# Reading an interface: minibinder substitutions against RimM

The surface that this binder covers on ribosome maturation factor RimM, from *Streptococcus equi* subsp. *equi*, is made of strands and their neighbouring loops. The strands present mostly nonpolar side chains, while the loops mix glycine and proline with hydrophobic, polar and charged residues. The binder, a helical protein of 79 residues, lays its second and third helices across this surface.

Target sequence: MEYFSVGKIVNTQGLQGEMRVLSVSDFTEERFQKGARLALFDDKDRFVQEVEIASHRKHKQFDIIKFKGMYHINAIEQFKGYSLKIAKENQGKLAEGEFYYHQIIGLEVYEKDQLVGEIKEILQPGANDVWVVKRQSKRDLLLPYIPSVVLCVDIEKHRVDVEIMEGLDDED

Starting binder sequence: SPATARERRLRREVEEIHASFPPSIRREILALLEAPAAGATTAEEREAALEQQLRLLPMLAELFEREERERRERRRGGR

Folding the sequences together gives this model.
Amino acid sequence: MEYFSVGKIVNTQGLQGEMRVLSVSDFTEERFQKGARLALFDDKDRFVQEVEIASHRKHKQFDIIKFKGMYHINAIEQFKGYSLKIAKENQGKLAEGEFYYHQIIGLEVYEKDQLVGEIKEILQPGANDVWVVKRQSKRDLLLPYIPSVVLCVDIEKHRVDVEIMEGLDDED
Amino acid sequence: SPATARERRLRREVEEIHASFPPSIRREILALLEAPAAGATTAEEREAALEQQLRLLPMLAELFEREERERRERRRGGR
Repeated sequence: MEYFSVGKIVNTQGLQGEMRVLSVSDFTEERFQKGARLALFDDKDRFVQEVEIASHRKHKQFDIIKFKGMYHINAIEQFKGYSLKIAKENQGKLAEGEFYYHQIIGLEVYEKDQLVGEIKEILQPGANDVWVVKRQSKRDLLLPYIPSVVLCVDIEKHRVDVEIMEGLDDED
Repeated sequence: SPATARERRLRREVEEIHASFPPSIRREILALLEAPAAGATTAEEREAALEQQLRLLPMLAELFEREERERRERRRGGR
């Protein structure tokens, strides 16, 4: 079964089974809607169990969720530090021009036909995602997903073309 | 338009968290925070940008903590 990351449970919220999730997924409203089926993985990335979302709300920088049938802190406190993932078959369809994160992770990043690195992770703080680019012998490069920075995404050619603005890679 | 009280609170919070990062990466983080906000002209747009920045900053802190842990593990033989 192929799974893709959705978020990390970073803390409990109150005593009634709510959990704070730091999302790493696209489409969080859809991913965390009531009835969504997700999978829990422990801190060593081992499958623990399937879960179903009972409720979801946004609060500050977190998605606050409950799992169906788990309505007290005693049922969920052990999940702190666990990851939430979605099975590939449960992702749903995308609009034209949209990409799942798993299509983007692993793509080679080029600036003016020079290889810069490889996308290893996507941060989703809200309106604009941040693409984390692993580089050989340099620190990770952080690119905002906006048209002036990410110029072209080519899944078939396994590449992304970017323009690195002054300041984004100032301390190589 | 003039900064609201809410905007000033959000900006102070962003600035406090940004200052907690190592000096060597502060300029890159600032550029990352500001690039999507370029062109925000209304108080509402500026507040939305600051709210996004506050969501991003903990994610960056976690990312850098993981990278530091991975560097220590590589120096100890790659576990």

Every structure and binding effect described here is a computational prediction, not a measurement. Each trial makes a substitution in the incumbent, meaning the best design so far, and is judged against it. The starting design is the first incumbent.

## Trial 1: A31K

The A31K variant's engagement with the target is predicted to fade sharply. In the incumbent, A31 on binder helix 2 rests against G167 in a target loop. A methyl group facing a glycine lets two backbones come close, and a long, charged lysine probably cannot fit the same space. The variant has no reliable bound model, so crowding remains an inference. Alanine stays.

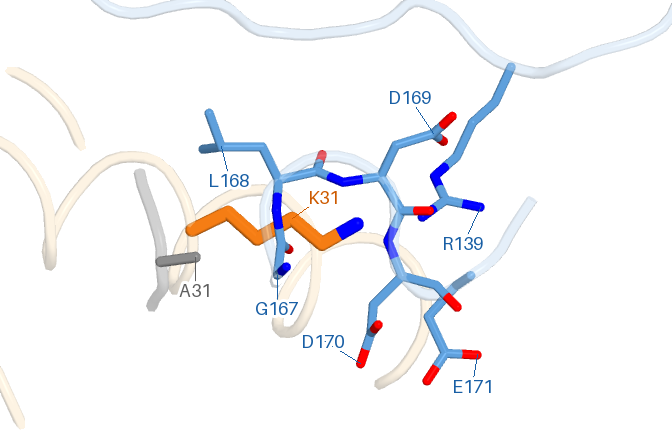
A31K laid onto the incumbent's pose, with the old side chain gray, the new one orange and target residues, including G167, L168 and D170, blue. Here and below, any dashes link polar atoms that lie close in one sampled model; only those that persist from model to model count as bonds in the text.

## Trial 2: S24K

From the prediction, it seems that the S24K variant binds far less strongly than the incumbent. S24 lies in a binder loop and has no consistent partner on the target, and the lysine variant cannot be placed with confidence, so contacts do not explain the result. Serine may help shape the approach to helix 2, and it is kept.

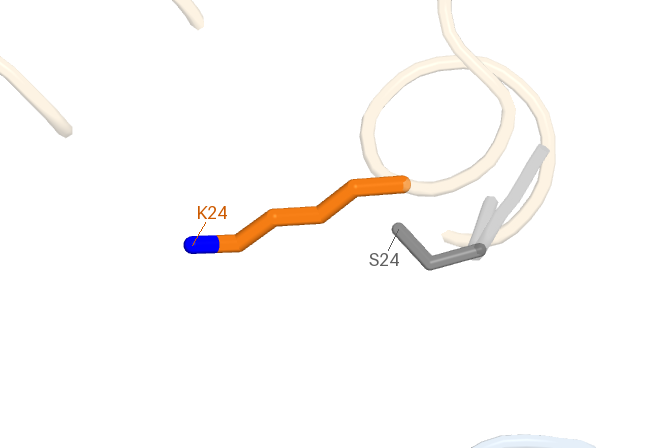
S24K laid onto the incumbent's pose, with no target residue near enough to draw.

## Trial 3: R66D

The computed verdict on R66D is that it is probably a much worse binder. R66, on binder helix 3, forms a salt bridge with target E121. Aspartate shortens the side chain and reverses its charge, plausibly turning attraction into repulsion, although its actual position is uncertain. The incumbent is unchanged.

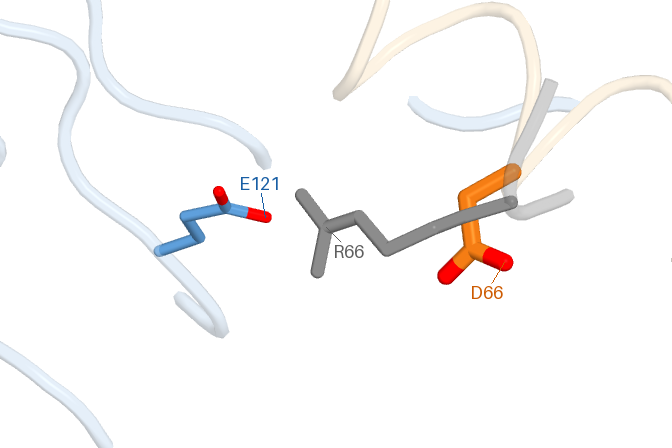
R66D overlaid on the incumbent's pose, beside target E121.

## Trial 4: E67R

Set against the incumbent, the E67R variant is a far weaker binder in the model. Binder E67, on helix 3, has mixed surroundings: it pairs with target K120 but also touches the like-charged target D140. Arginine might suit D140, yet it would bring positive charge near target K120 and R139, which may cost more than it gains. No dependable complex emerges, and glutamate remains.

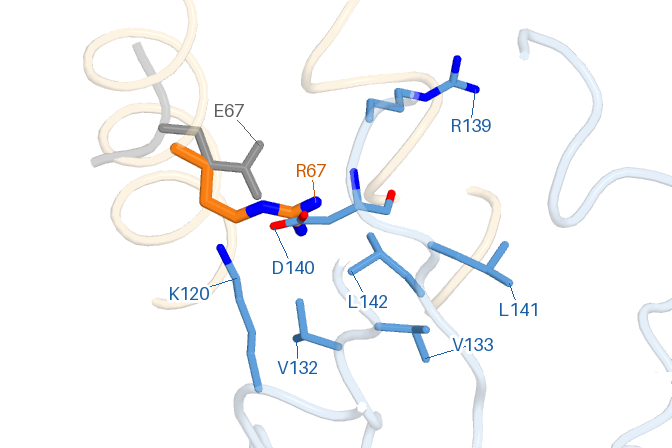
E67R overlaid on the incumbent's pose, with target residues including K120, R139 and D140.

## Trial 5: E67N

With E67N, interaction with the target is expected to be strongly disfavoured. Neutral asparagine would remove the repulsion from target D140, but also the salt bridge to target K120. The variant's binding geometry is unresolved. Taken with E67R, the result suggests that an acid at binder position 67 is worth having despite its acidic neighbour, and E67 is retained.

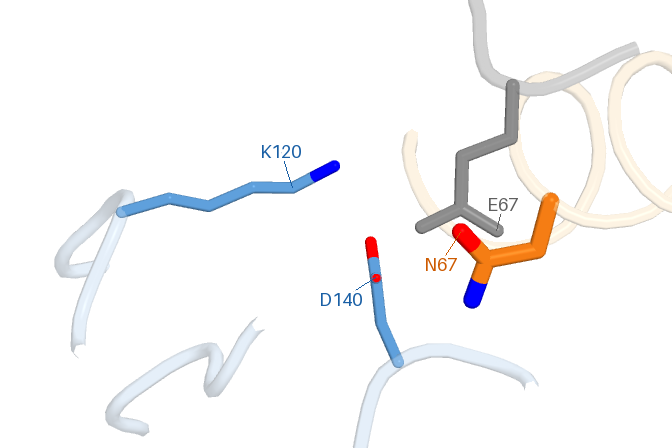
E67N with target K120 and D140.

## Trial 6: L32M

When binding is computed for L32M, the variant binds far less strongly than the incumbent. L32 projects from binder helix 2 into a nonpolar cluster of target V130, L142, P144 and L168. Methionine is also hydrophobic, but it is unbranched and more flexible, and the variant finds no convincing seat. The cluster appears to select for shape as well as oiliness, so leucine stays.

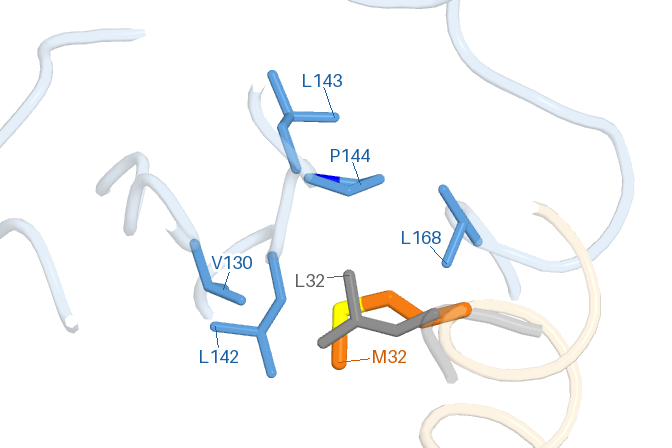
L32M among target V130, L142, L143, P144 and L168.

## Trial 7: E28F

The E28F variant's modelled engagement with the target drops steeply. Binder E28, on helix 2, makes a salt bridge with target R139 and lies against target L168. Phenylalanine might seem a good partner for that leucine, but its rigid ring may be too bulky here. There is no trustworthy structure to confirm this, and the substitution is set aside.

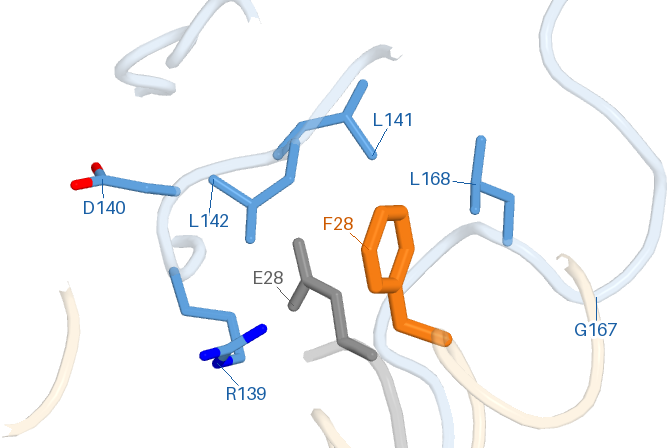
E28F with target residues including R139, L142 and L168.

## Trial 8: R27D

The R27D variant seems, by calculation, to bind less strongly than the incumbent. R27 on binder helix 2 lies along target D170 and forms a salt bridge with it. The variant's placement is unclear, but aspartate would face an acidic stretch of the target with a negative charge of its own, a likely source of the loss. Arginine is kept.

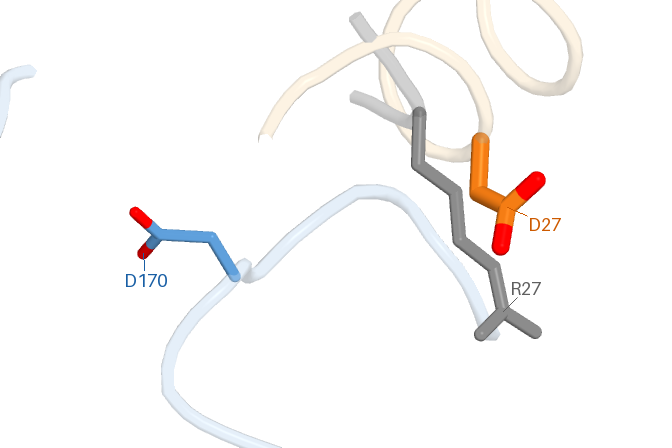
R27D beside target D170.

## Trial 9: E28R

The prediction marks E28R as probably a much worse binder. The incumbent's glutamate meets target R139 and L168, whereas no contacts can be assigned to the arginine. It would add length and put a positive charge near R139. Size, charge or both could be responsible, and this trial cannot separate them. The incumbent stands.

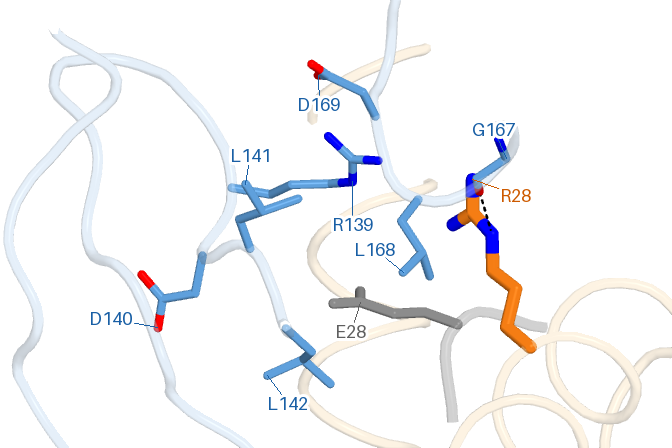
E28R with target residues including R139, D140 and L168.

## Trial 10: L63A

Compared with the incumbent, L63A is predicted to be a weaker binder. L63 on binder helix 3 covers V132 on a target strand. Alanine suits a helix well, but is probably too short to reach the valine and shield it from water. The model leaves the variant's position unsettled, and leucine remains.

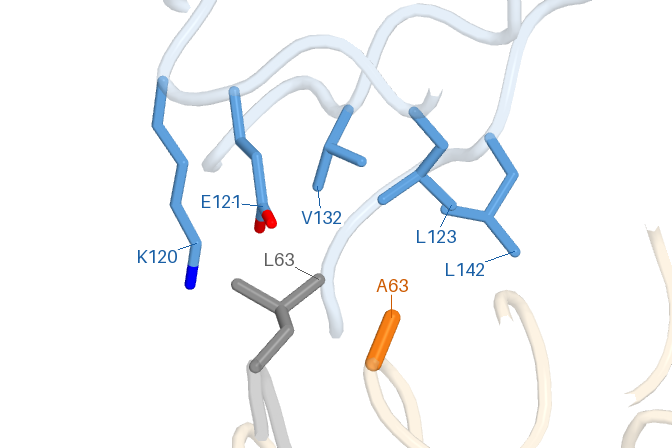
L63A with target residues including L123, V132 and L142.

## Trial 11: M59V

Under M59V, the computed interaction is heavily disfavoured. M59 on binder helix 3 touches target L22 and stretches along target L123, Q124 and P125. Valine is shorter and branches next to the backbone, which also makes it less comfortable in a helix. Either property could explain why no clear binding arrangement appears. Methionine is retained.

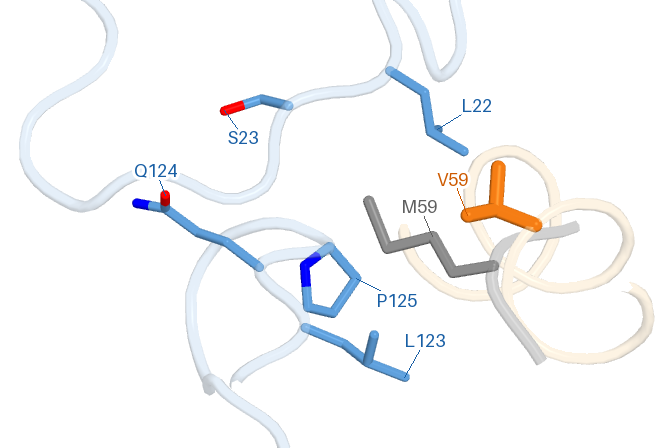
M59V laid onto the incumbent's pose, with target L22, S23, L123, Q124 and P125.

## Trial 12: L56Y

Assessed in the model, the L56Y variant binds far less strongly than the incumbent. Binder L56, on helix 3, nestles among target L123, P125 and V130. Tyrosine would push a larger ring and a polar hydroxyl into this nonpolar patch. A poor fit is the likely reading, though the new contacts cannot be determined. The substitution is dropped.

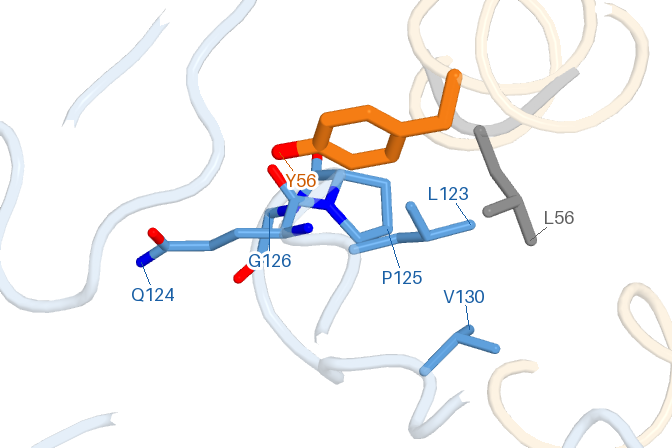
L56Y overlaid on the incumbent's pose, with target residues including L123, P125 and V130.

## Trial 13: E28D

Predicted engagement falls away markedly for the E28D variant. Aspartate keeps the charge with which binder E28 pairs with target R139, but holds it one carbon closer to the helix. The variant yields no credible complex. Perhaps the shorter acid misses R139 while still lying near acidic target residues such as D170. Negative charge alone is evidently not enough, and the incumbent holds.

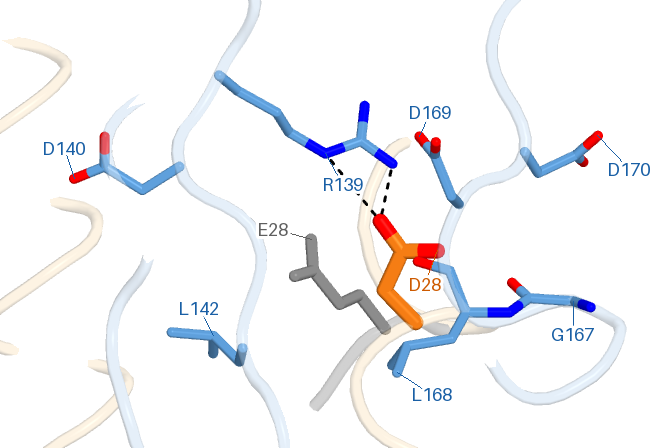
E28D with target residues including R139, L168 and D170.

## Trial 14: Q52L

It appears from the modelling that Q52L binds much less strongly than the incumbent. Q52 on binder helix 3 sits against target P125, A127 and N128, and hydrogen-bonds to the backbone of N128. Leucine's side chain cannot make that bond and might leave a polar backbone group covered but unpartnered. How the variant would sit is unknown, and glutamine stays.

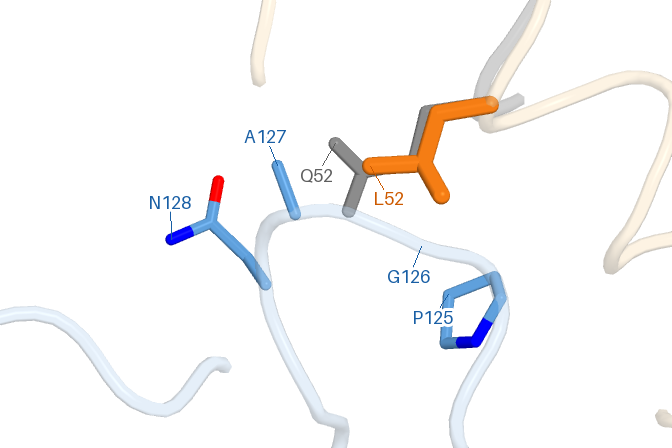
Q52L laid onto the incumbent's pose, with target P125, G126, A127 and N128.

## Trial 15: E62Q

The calculation labels E62Q as probably a far worse binder. Binder E62, on helix 3, only grazes target L22, and the glutamine variant has no well-defined bound position. So faint a contact does not account for so large a loss. The charge may matter within the binder itself, but that is conjecture. E62 is kept.

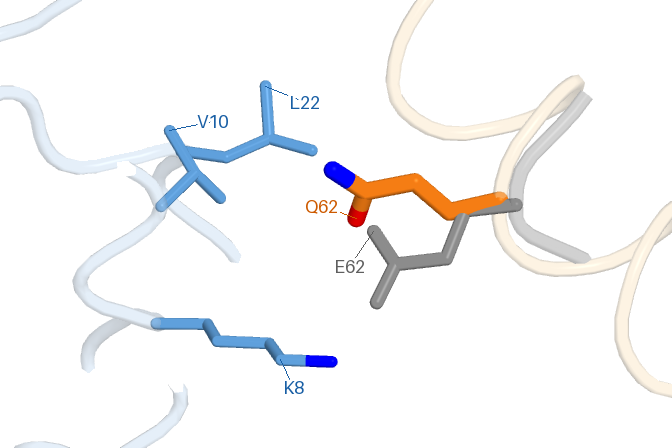
E62Q overlaid on the incumbent's pose, with target K8, V10 and L22.

## Trial 16: E28S

Set against the incumbent, the E28S variant is predicted to be a far stronger binder. Binder position 28 gives up its salt bridge with target R139, and serine merely brushes target G167, L168 and D170. The gains appear elsewhere: binder P36 now meets target I146, and binder Q52 adds a hydrogen bond to the backbone of target A127.

A small, neutral residue may let the binder settle more comfortably on the surface. This reading fits the other variants here, since phenylalanine and arginine are bulky and aspartate is short but charged. A salt bridge in a model therefore does not prove that a residue is the best choice. E28S is carried forward as the new incumbent.

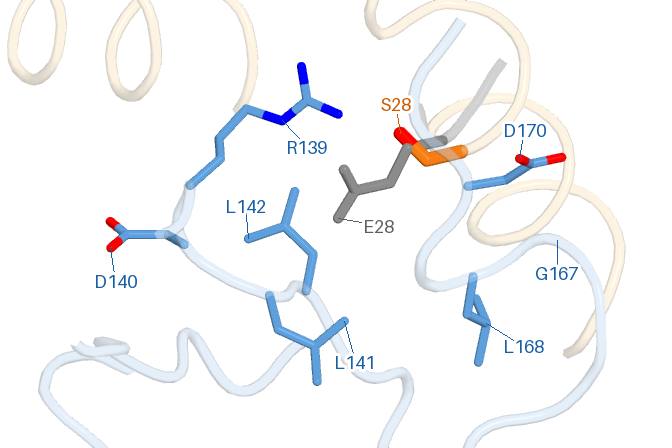
E28S with target residues including R139, G167, L168 and D170.

## Trial 17: L56A

With L56A added to the E28S incumbent, interaction is expected to be strongly disfavoured. Trimming the binder's leucine to a methyl group would probably leave a gap over target L123, P125 and V130, although the variant cannot be reliably positioned. Since both tyrosine and alanine fare badly, this patch seems to need a nonpolar side chain of about leucine's size. L56 stays.

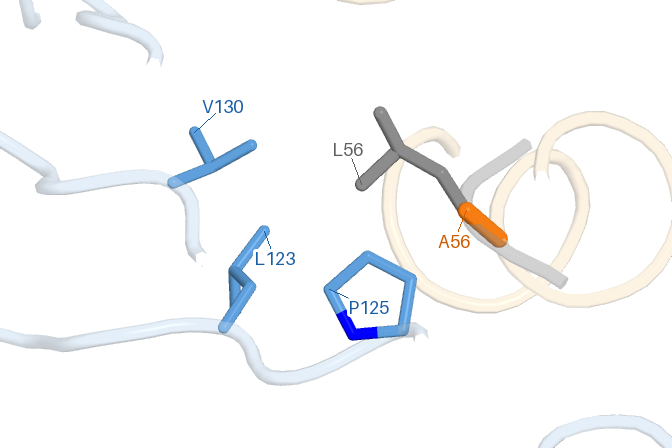
L56A laid onto the incumbent's pose, with target L123, P125 and V130.

## Trial 18: P36L

When binding is computed for P36L, the variant binds more strongly than the incumbent. P36 on binder helix 2 touches target N128, P144 and I146, and leucine keeps only N128 and P144. Binder A35 also loses target M165, while binder Q52 loses both its packing and its hydrogen bond with target A127.

These losses do not explain an improvement. One possibility lies in the backbone: proline lacks the amide hydrogen used in helical hydrogen bonding, so leucine may steady the helix while remaining nonpolar. P36L is carried forward.

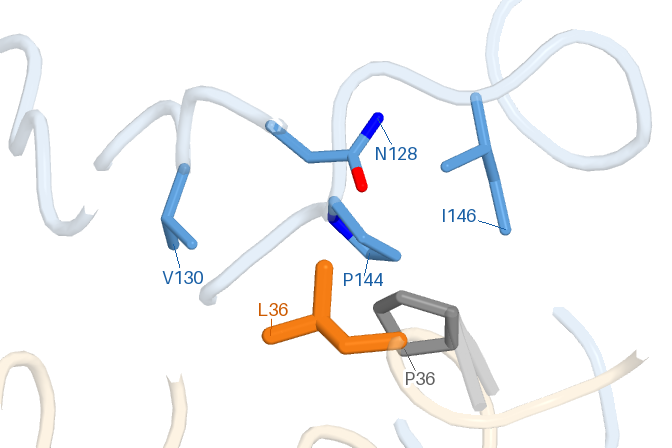
P36L with target N128, V130, P144 and I146.

## The complex with E28S+P36L

The best design overall is E28S+P36L, which is predicted to bind far better than the start and has a confidently modelled interface.

Final binder sequence: SPATARERRLRREVEEIHASFPPSIRRSILALLEALAAGATTAEEREAALEQQLRLLPMLAELFEREERERRERRRGGR

In this complex, binder S28 rests against target D170, and binder I25 against target R139. Binder E67 now pairs with R139 instead of target K120. Two like-charge approaches are present, between binder E67 and target D140 and between binder R71 and target R139.

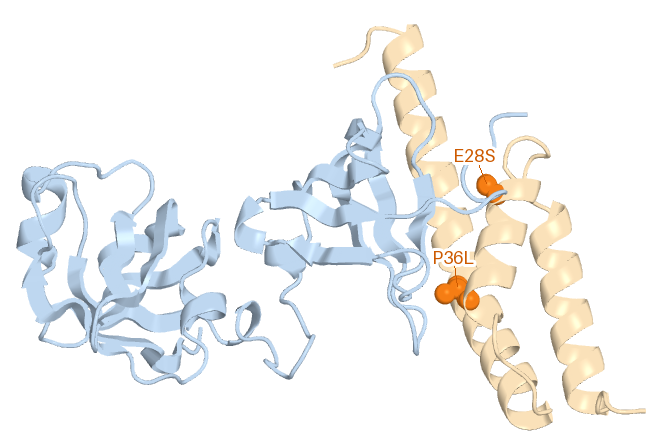
The whole final complex, with the target pale blue, the binder pale orange and the E28S+P36L side chains as orange spheres.

## What this target wants from a binder

The predictions favour a closely fitted hydrophobic centre. Binder L32 covers target V130, L142 and P144, binder L56 and M59 gather around target L123 and P125, and binder L63 covers target V132. Every replacement tried at these positions lowers predicted binding, even the mild exchange of leucine for methionine.

Around that centre, they favour specific polar residues on the binder: glutamine at 52 for the backbone of target N128, arginine at 66 for target E121, and glutamate at 67 near target K120 and R139. Arginine is also preferred to aspartate at 27. Facing the target loop from G167 to D170, small uncharged residues do best at binder positions 28 and 31, namely serine and alanine. Further along helix 2, leucine is favoured over proline at 36.

The predictions argue against bulk or charge at binder positions 28 and 31, reversed charges at 27, 66 and 67, and resized side chains in the centre. They also favour keeping binder S24 and E62, a reminder that a residue with little or no target contact is not necessarily free to change.